# Recognition of an alphaproteobacterial toxin by a nanobody

The surface covered by the nanobody joined helices, strands and loops of a toxin from Alphaproteobacteria, and mixed aromatic side chains with polar and charged groups.

The target sequence, possibly a single domain of the toxin, was: MKSIKYARQANADLEDITDYTARTWGAQQAKKYIREIRAQVASIANGDAVYQPLQVARSGMFKCRVNRHLVIFEQTNDEIRIIRILHEAMDVPRQITS

The starting nanobody was: EVQLVESGGGLVQAGGSLRLSCAASGRTPGLIVMGWFRQAPGKERTFVARIVLLYSSTYYADSVKGRFTISRDNAKNTVYLQMNSLKPEDTAIYYCAAMLFNGDSTDYDYWGQGTQVTVSS

Folding the sequences together gives this model.
Amino acid sequence: MKSIKYARQANADLEDITDYTARTWGAQQAKKYIREIRAQVASIANGDAVYQPLQVARSGMFKCRVNRHLVIFEQTNDEIRIIRILHEAMDVPRQITS
Amino acid sequence: EVQLVESGGGLVQAGGSLRLSCAASGRTPGLIVMGWFRQAPGKERTFVARIVLLYSSTYYADSVKGRFTISRDNAKNTVYLQMNSLKPEDTAIYYCAAMLFNGDSTDYDYWGQGTQVTVSS
Repeated sequence: MKSIKYARQANADLEDITDYTARTWGAQQAKKYIREIRAQVASIANGDAVYQPLQVARSGMFKCRVNRHLVIFEQTNDEIRIIRILHEAMDVPRQITS
Repeated sequence: EVQLVESGGGLVQAGGSLRLSCAASGRTPGLIVMGWFRQAPGKERTFVARIVLLYSSTYYADSVKGRFTISRDNAKNTVYLQMNSLKPEDTAIYYCAAMLFNGDSTDYDYWGQGTQVTVSS
């Protein structure tokens, strides 16, 4: 299992998601959603997650979906570095480029 | 259940402008993305523009970039599509669509009935 580090911006993304979800859907839903995100990050680190290269970024960056968000990360042999956690619509439109 | 109502469609001369509105009503907590699609006669529905409400990030199809602007009313769940420099090729039924923050699909969850835009030469 690789170690996990969250960039400062990724921590800020999580805080924003928590606040939005809590205001919109309530505190229990916010806790559940954050738990889902953290569980998917753990799955990336232990090799159980399915993820894709980030098409418009430099080599070595990846994206992994959790619900309607994408975890944007880099990895080495020893480490997963979480760069951003963005809503899926911010990475679209692949339909437009095809 | 969310209901989306488009307005502002009509007939306009080439080079003209129109402003479409889409109002979301009903159970709107959790809306995170609102967008516009269009369907020309005999064609598939295609993406036009979207706004990600939490981030205020906007995205456009290449064919409308620089001519169309999506925006929102911060006090309401209403989005606008300002369409400038209209071309006959922009003639279509324009649909509003919305995504929930915590949905299970990559598709939009709700769709409006559409509003006709006709651009004459």

The toxin's helices presented Tyr20, Trp25 and Tyr33, its strands His69 and His87, and its loops Asn67, Arg68, Ala89 and Met90. The nanobody met them with its binding loops, CDR1, CDR2 and CDR3. Numbering runs sequentially along each chain and follows no antibody scheme. Every structure and every effect on binding was computed, and none was measured.

## 1. Gly30Phe + Leu31Thr

In simulations of the complex, the Gly30Phe + Leu31Thr variant was predicted to bind less favorably than the starting design. In CDR1, Gly30 had grazed the toxin's Tyr20, Thr24 and Trp25, while Leu31 made a backbone hydrogen bond to Tyr20. A phenyl ring may have crowded this helix, but the variant had no reliable pose to show it. The starting design remained the current lead.

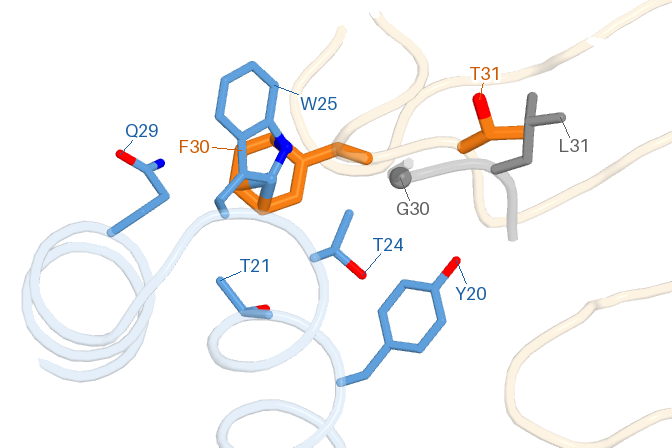
Gly30Phe + Leu31Thr, with old side chains in gray, new ones in orange and toxin residues, including Tyr20, Thr24 and Trp25, in blue. These views use one predicted model apiece and draw its polar contacts as dashes; only those that persist from model to model count as bonds in the text.

## 2. Arg27Gly + Tyr59Phe + Asp109Gln

Relative to the current lead, Arg27Gly + Tyr59Phe + Asp109Gln made the predicted interaction weaker. Binder Arg27 had lacked a steady partner, Tyr59 had rested on toxin Met90, and Asp109 had formed a salt bridge with toxin Arg68. Neutral glutamine cannot preserve that charge pairing, a plausible cost, although the new contacts were uncertain. The replacements were dropped.

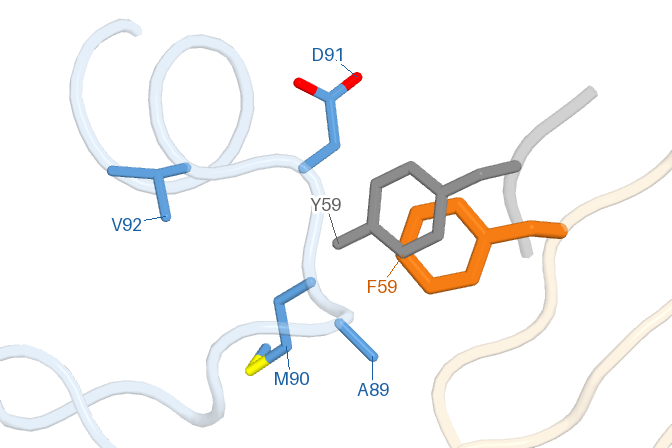
Tyr59Phe beside toxin Ala89, Met90 and Asp91.

## 3. Phe101Arg + Thr106Ile + Asp107Ser

Next came Phe101Arg + Thr106Ile + Asp107Ser, which worsened predicted binding. In CDR3, Phe101 had nestled among toxin Ile17, Tyr20, Tyr33 and His69. Binder Thr106 had made only glancing contact, and Asp107 a backbone hydrogen bond to toxin Arg68. Putting a charge into largely nonpolar surroundings may have been the difficulty. The variant could not be placed confidently and was set aside.

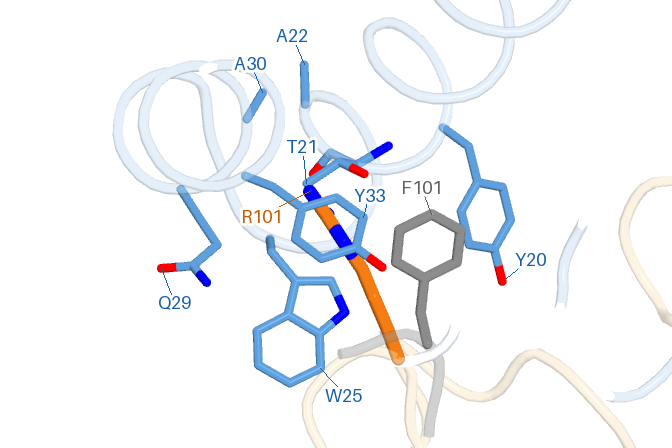
Phe101Arg overlaid on the earlier pose, near toxin Tyr20, Trp25 and Tyr33.

## 4. Phe101Tyr + Asn102Val

In the modelled complex, the Phe101Tyr + Asn102Val variant was predicted to bind more favorably than the current lead and took its place. Binder Tyr101 kept contact with toxin Tyr20 and His69 and exchanged Ile17 and Tyr33 for Trp25 and His87. It also gained a hydrogen bond to His69 and a backbone hydrogen bond to His87.

Binder Val102 gave up asparagine's hydrogen bond to toxin Asn67, but kept Tyr33, reached Trp25 and made a backbone hydrogen bond to Arg68. Elsewhere, binder Pro29 lost contact with toxin Thr24. A ring able to hydrogen-bond and a nonpolar neighbor plausibly suited this patch of aromatics and histidines, though neither replacement was tested alone.

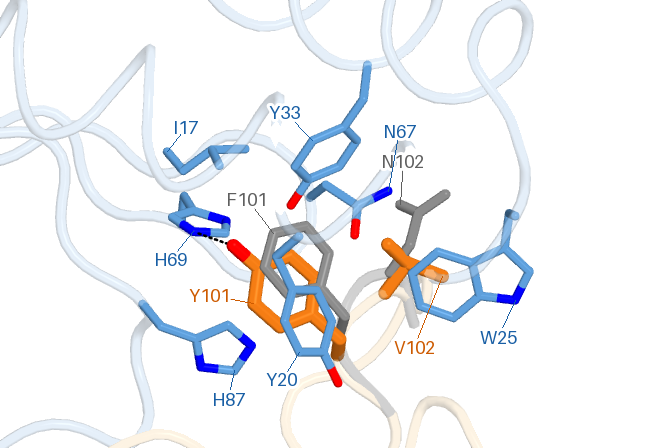
Phe101Tyr + Asn102Val among toxin Tyr20, Trp25, Tyr33, His69 and His87.

## 5. Tyr55Ser + Tyr101Asp + Ser105Asp

Compared with the current lead, Tyr55Ser + Tyr101Asp + Ser105Asp made the computed interaction far weaker and was discarded. Binder Tyr55 had leaned on toxin Met90, Tyr101 had occupied the aromatic patch, and Ser105 had made a backbone hydrogen bond to toxin Arg68. No dependable pose emerged, but exchanging rings for small polar or charged groups probably sacrificed packing.

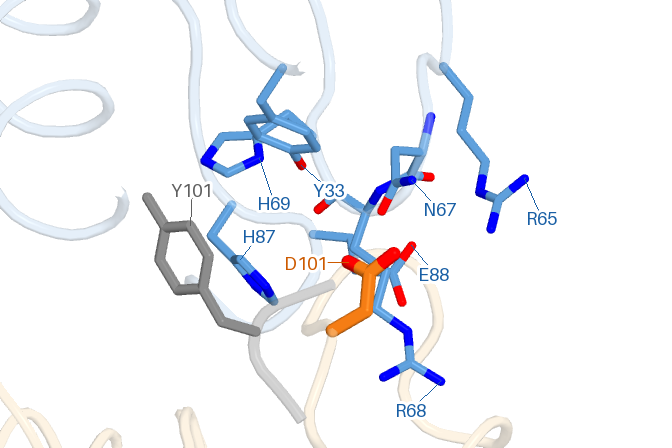
Tyr101Asp overlaid on the earlier pose, near toxin Tyr33, His69 and His87.

## 6. Leu100Ile

This step introduced Leu100Ile, which greatly worsened predicted binding and was not kept. Binder Leu100 had made a backbone hydrogen bond to toxin Arg68, whereas the variant's position was uncertain. Isoleucine branches closer to the main chain than leucine and might have disturbed the shape of CDR3, but the contacts alone did not explain so large a loss.

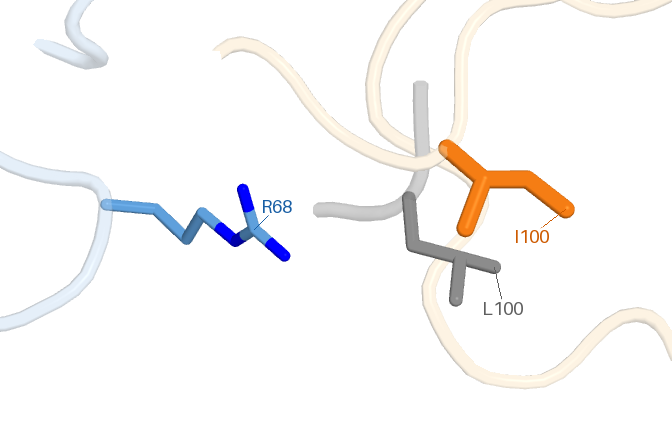
Leu100Ile beside toxin Arg68.

## 7. Gly30Thr

In simulations, the Gly30Thr variant was predicted to bind far less favorably than the current lead, which was retained. Binder Gly30 had only skimmed toxin Tyr20, Thr24 and Trp25, and the variant gave no trustworthy contacts for comparison. Glycine permits backbone shapes that threonine resists, which may have mattered in this particular sequence.

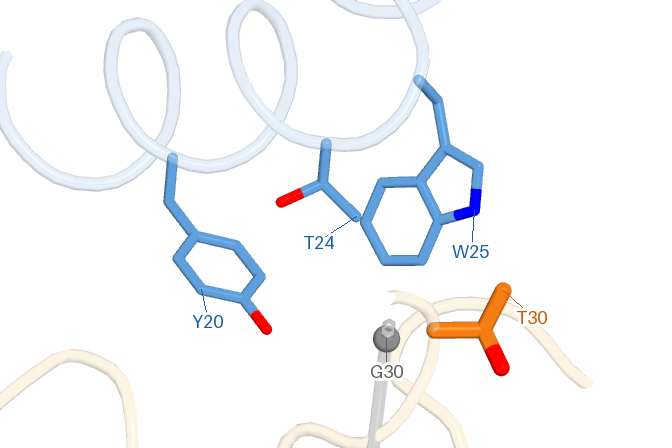
Gly30Thr beside toxin Tyr20, Thr24 and Trp25.

## 8. Asp109Glu

Relative to the current lead, Asp109Glu made the predicted interaction much weaker and was dropped. Binder Asp109 had paired with toxin Arg68. Glutamate preserved the charge and added just a methylene group, yet the complex became poorly defined. The salt bridge may therefore have depended on reach and geometry as well as charge.

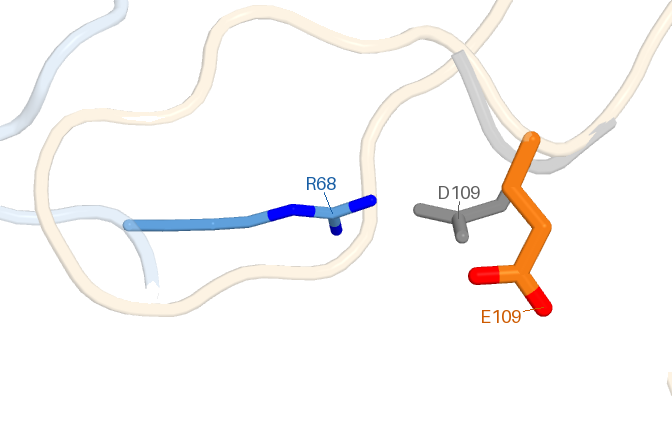
Asp109Glu overlaid on the earlier pose, beside toxin Arg68.

## 9. Val33Tyr + Gly103Glu

The next variant carried Val33Tyr + Gly103Glu, which sharply worsened computed binding. Binder Val33 had brushed toxin Ala89, and binder Gly103 had made a backbone hydrogen bond to toxin Asn67. Both replacements added bulk where room may have been scarce, though without a reliable pose neither could be singled out. The current lead stood.

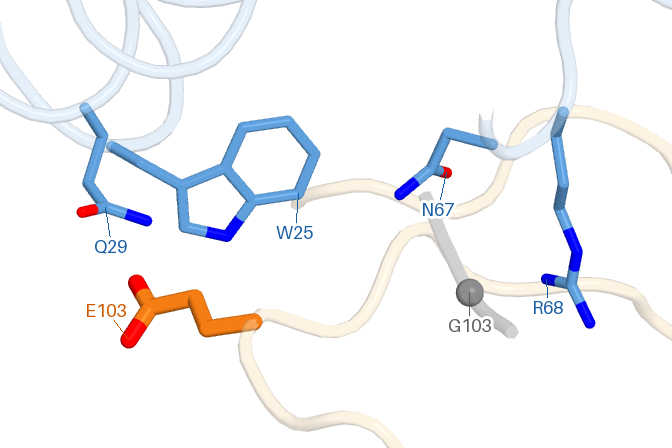
Gly103Glu overlaid on the earlier pose, near toxin Gln29, Asn67 and Arg68.

## 10. Leu54Asp + Tyr101Trp + Ser105Pro

As modelled, the Leu54Asp + Tyr101Trp + Ser105Pro variant was expected to bind far less favorably than the current lead and was set aside. Its contacts were unresolved, and each replacement offered a possible cause. Aspartate put a charge where leucine had lain against toxin Tyr20, the larger tryptophan lacked tyrosine's hydroxyl, and proline constrained a backbone that had hydrogen-bonded to toxin Arg68.

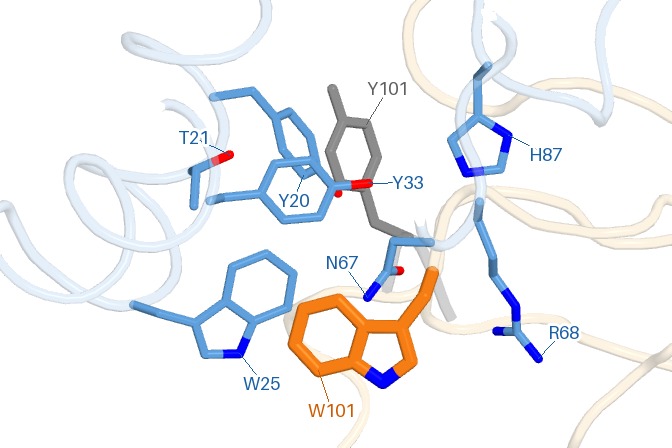
Tyr101Trp overlaid on the earlier pose, among toxin Tyr20, Trp25, Tyr33 and His87.

## 11. Gly30Thr + Ile32Tyr + Thr106Arg

Against the current lead, Gly30Thr + Ile32Tyr + Thr106Arg made the predicted interaction stronger, and all three were carried forward. Binder Thr30 settled against toxin Thr24, which glycine had only grazed. Binder Tyr32 kept isoleucine's contact with toxin His87 and also reached Tyr20. Binder Arg106 packed against toxin Arg65 despite their like charges, where threonine had merely brushed Arg65 and Glu88. Binder Val102 also gained contact with toxin Asn67.

Gly30Thr alone had been very costly in step 7, so its effect apparently depended on its companions or was outweighed by them. The gain could be credited only to the combination.

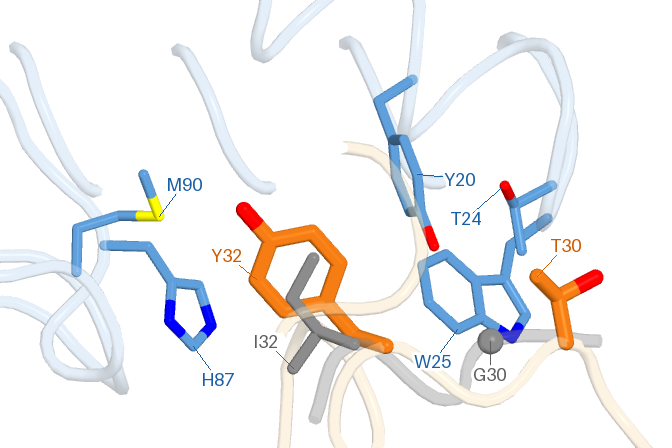
Gly30Thr + Ile32Tyr beside toxin Tyr20, Thr24 and His87.

## 12. Leu100Trp + Arg106Trp

Then came Leu100Trp + Arg106Trp, which greatly worsened modelled binding and was discarded. Binder Leu100 had supplied a backbone hydrogen bond to toxin Arg68, and binder Arg106 had lain against toxin Arg65. The bulky indole rings may have distorted CDR3, although the variant's placement was too uncertain to confirm this.

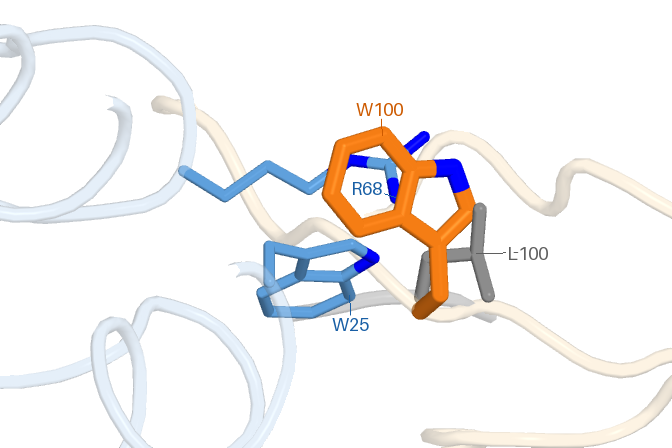
Leu100Trp overlaid on the earlier pose, near toxin Trp25 and Arg68.

## 13. Val102Ile

In simulations of the complex, the Val102Ile variant was predicted to bind more favorably and became the current lead. Isoleucine retained valine's packing against toxin Tyr33 and Asn67 and extended to Trp25 and Gln29, although the backbone hydrogen bond to Arg68 was lost. Binder Tyr101 also gained contact with toxin Ile17. Because the replacement came alone, the improvement belonged to it, probably through fuller occupation of the space between the toxin's helices and loop.

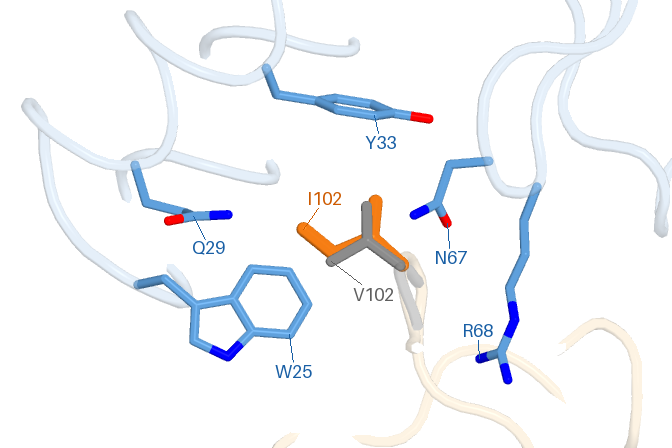
Val102Ile among toxin Trp25, Gln29, Tyr33 and Asn67.

## 14. Thr30Trp + Arg106Glu

Relative to the current lead, Thr30Trp + Arg106Glu made the computed interaction far weaker and was not kept. Binder Thr30 had by then only lightly touched toxin Tyr20 and Thr24, while binder Arg106 still lay against toxin Arg65. Glutamate might have been expected to attract that arginine, but no reliable pose resulted. Tryptophan's bulk could have masked a benefit, or the lost arginine packing could have mattered.

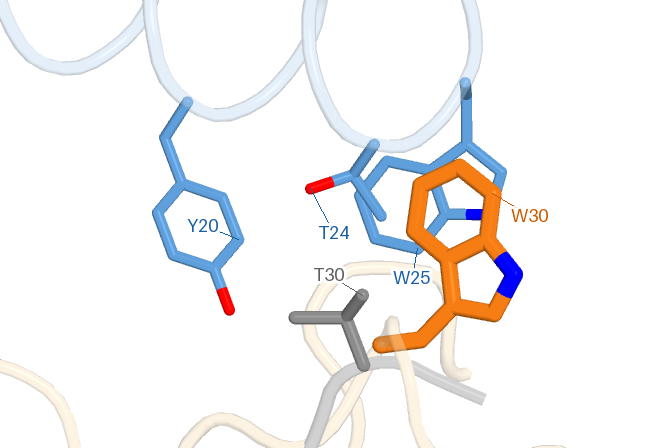
Thr30Trp overlaid on the earlier pose, beside toxin Tyr20, Thr24 and Trp25.

## 15. Tyr32Arg

This step introduced Tyr32Arg, which severely worsened predicted binding and was dropped. Binder Tyr32 had spanned toxin Tyr20 and His87. A flexible, charged side chain was probably a poor substitute for a flat ring against these residues, though arginine's own contacts could not be established.

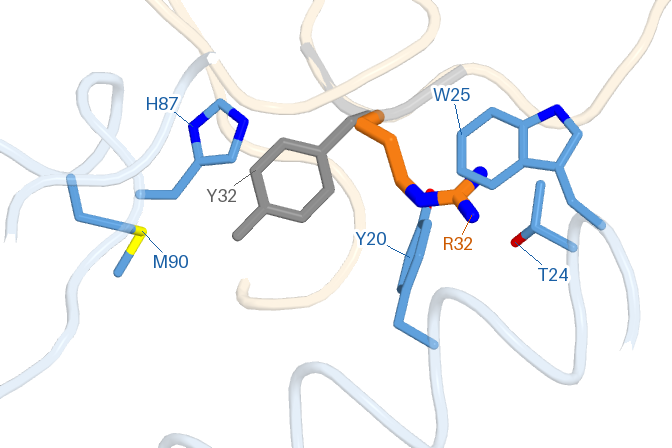
Tyr32Arg overlaid on the earlier pose, near toxin Tyr20, His87 and Met90.

## 16. Gly103Pro

In simulations, the Gly103Pro variant was predicted to bind much less favorably than the current lead and was set aside. Binder Gly103 had made a backbone hydrogen bond to toxin Asn67. Proline lacks an amide hydrogen and restricts the main chain, and either property could explain why no well-defined complex emerged.

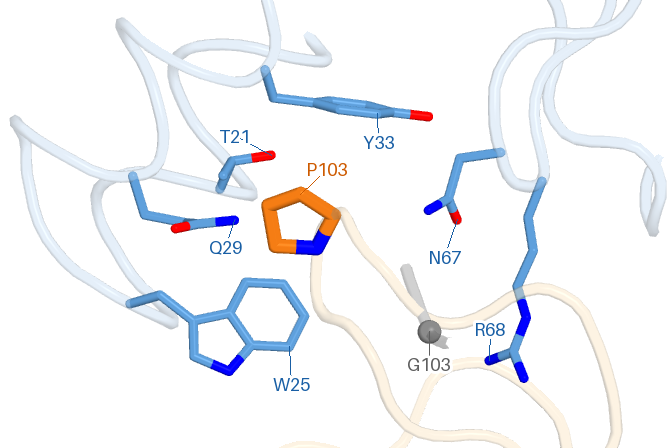
Gly103Pro overlaid on the earlier pose, near toxin Trp25, Gln29 and Asn67.

## The resulting design

The best design arose in step 13. It differed from the start by Gly30Thr + Ile32Tyr + Phe101Tyr + Asn102Ile + Thr106Arg, had a confidently modelled interface, and was predicted to bind far more favorably.

Its sequence was: EVQLVESGGGLVQAGGSLRLSCAASGRTPTLYVMGWFRQAPGKERTFVARIVLLYSSTYYADSVKGRFTISRDNAKNTVYLQMNSLKPEDTAIYYCAAMLYIGDSRDYDYWGQGTQVTVSS

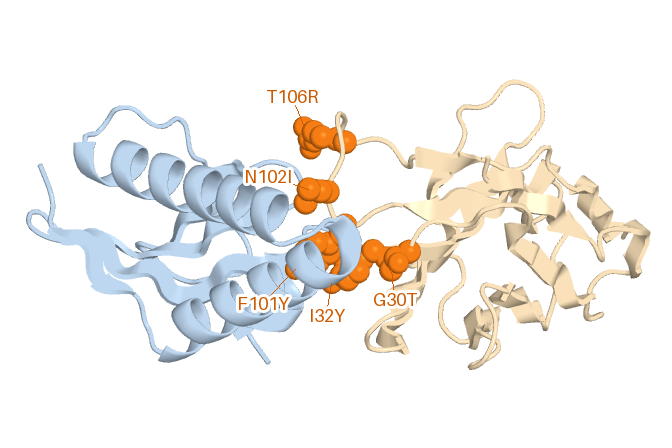
The whole final complex, with the toxin in pale blue, the nanobody in pale orange and side chains that differ from the start as orange spheres.

## What the toxin asked of a binder

The predictions favored a CDR3 with a hydrogen-bonding aromatic, Tyr101, against toxin Tyr20, Trp25, His69 and His87, and a branched nonpolar neighbor, Ile102, against toxin Trp25 and Tyr33. Binder Leu100, Gly103, Ser105 and Asp107 held the toxin's Asn67 and Arg68 through backbone hydrogen bonds, while the short acidic Asp109 supplied the salt bridge. In CDR1, aromatic Tyr32 was favored against toxin Tyr20 and His87. CDR2 kept nonpolar or aromatic side chains, with Leu54 on toxin Tyr20 and Val52, Tyr55 and Tyr59 around toxin Met90, though none was tested alone.

Single replacements in the binder argued against arginine at 32, isoleucine at 100, proline at 103 and glutamate at 109. Combined replacements suggested, less firmly, avoiding charge at 101 and large rings at 30. Overall, the predictions favored modest additions of packing against the toxin's aromatic surface, with the backbone bonds and salt bridge along its Asn67–Arg68 loop largely preserved.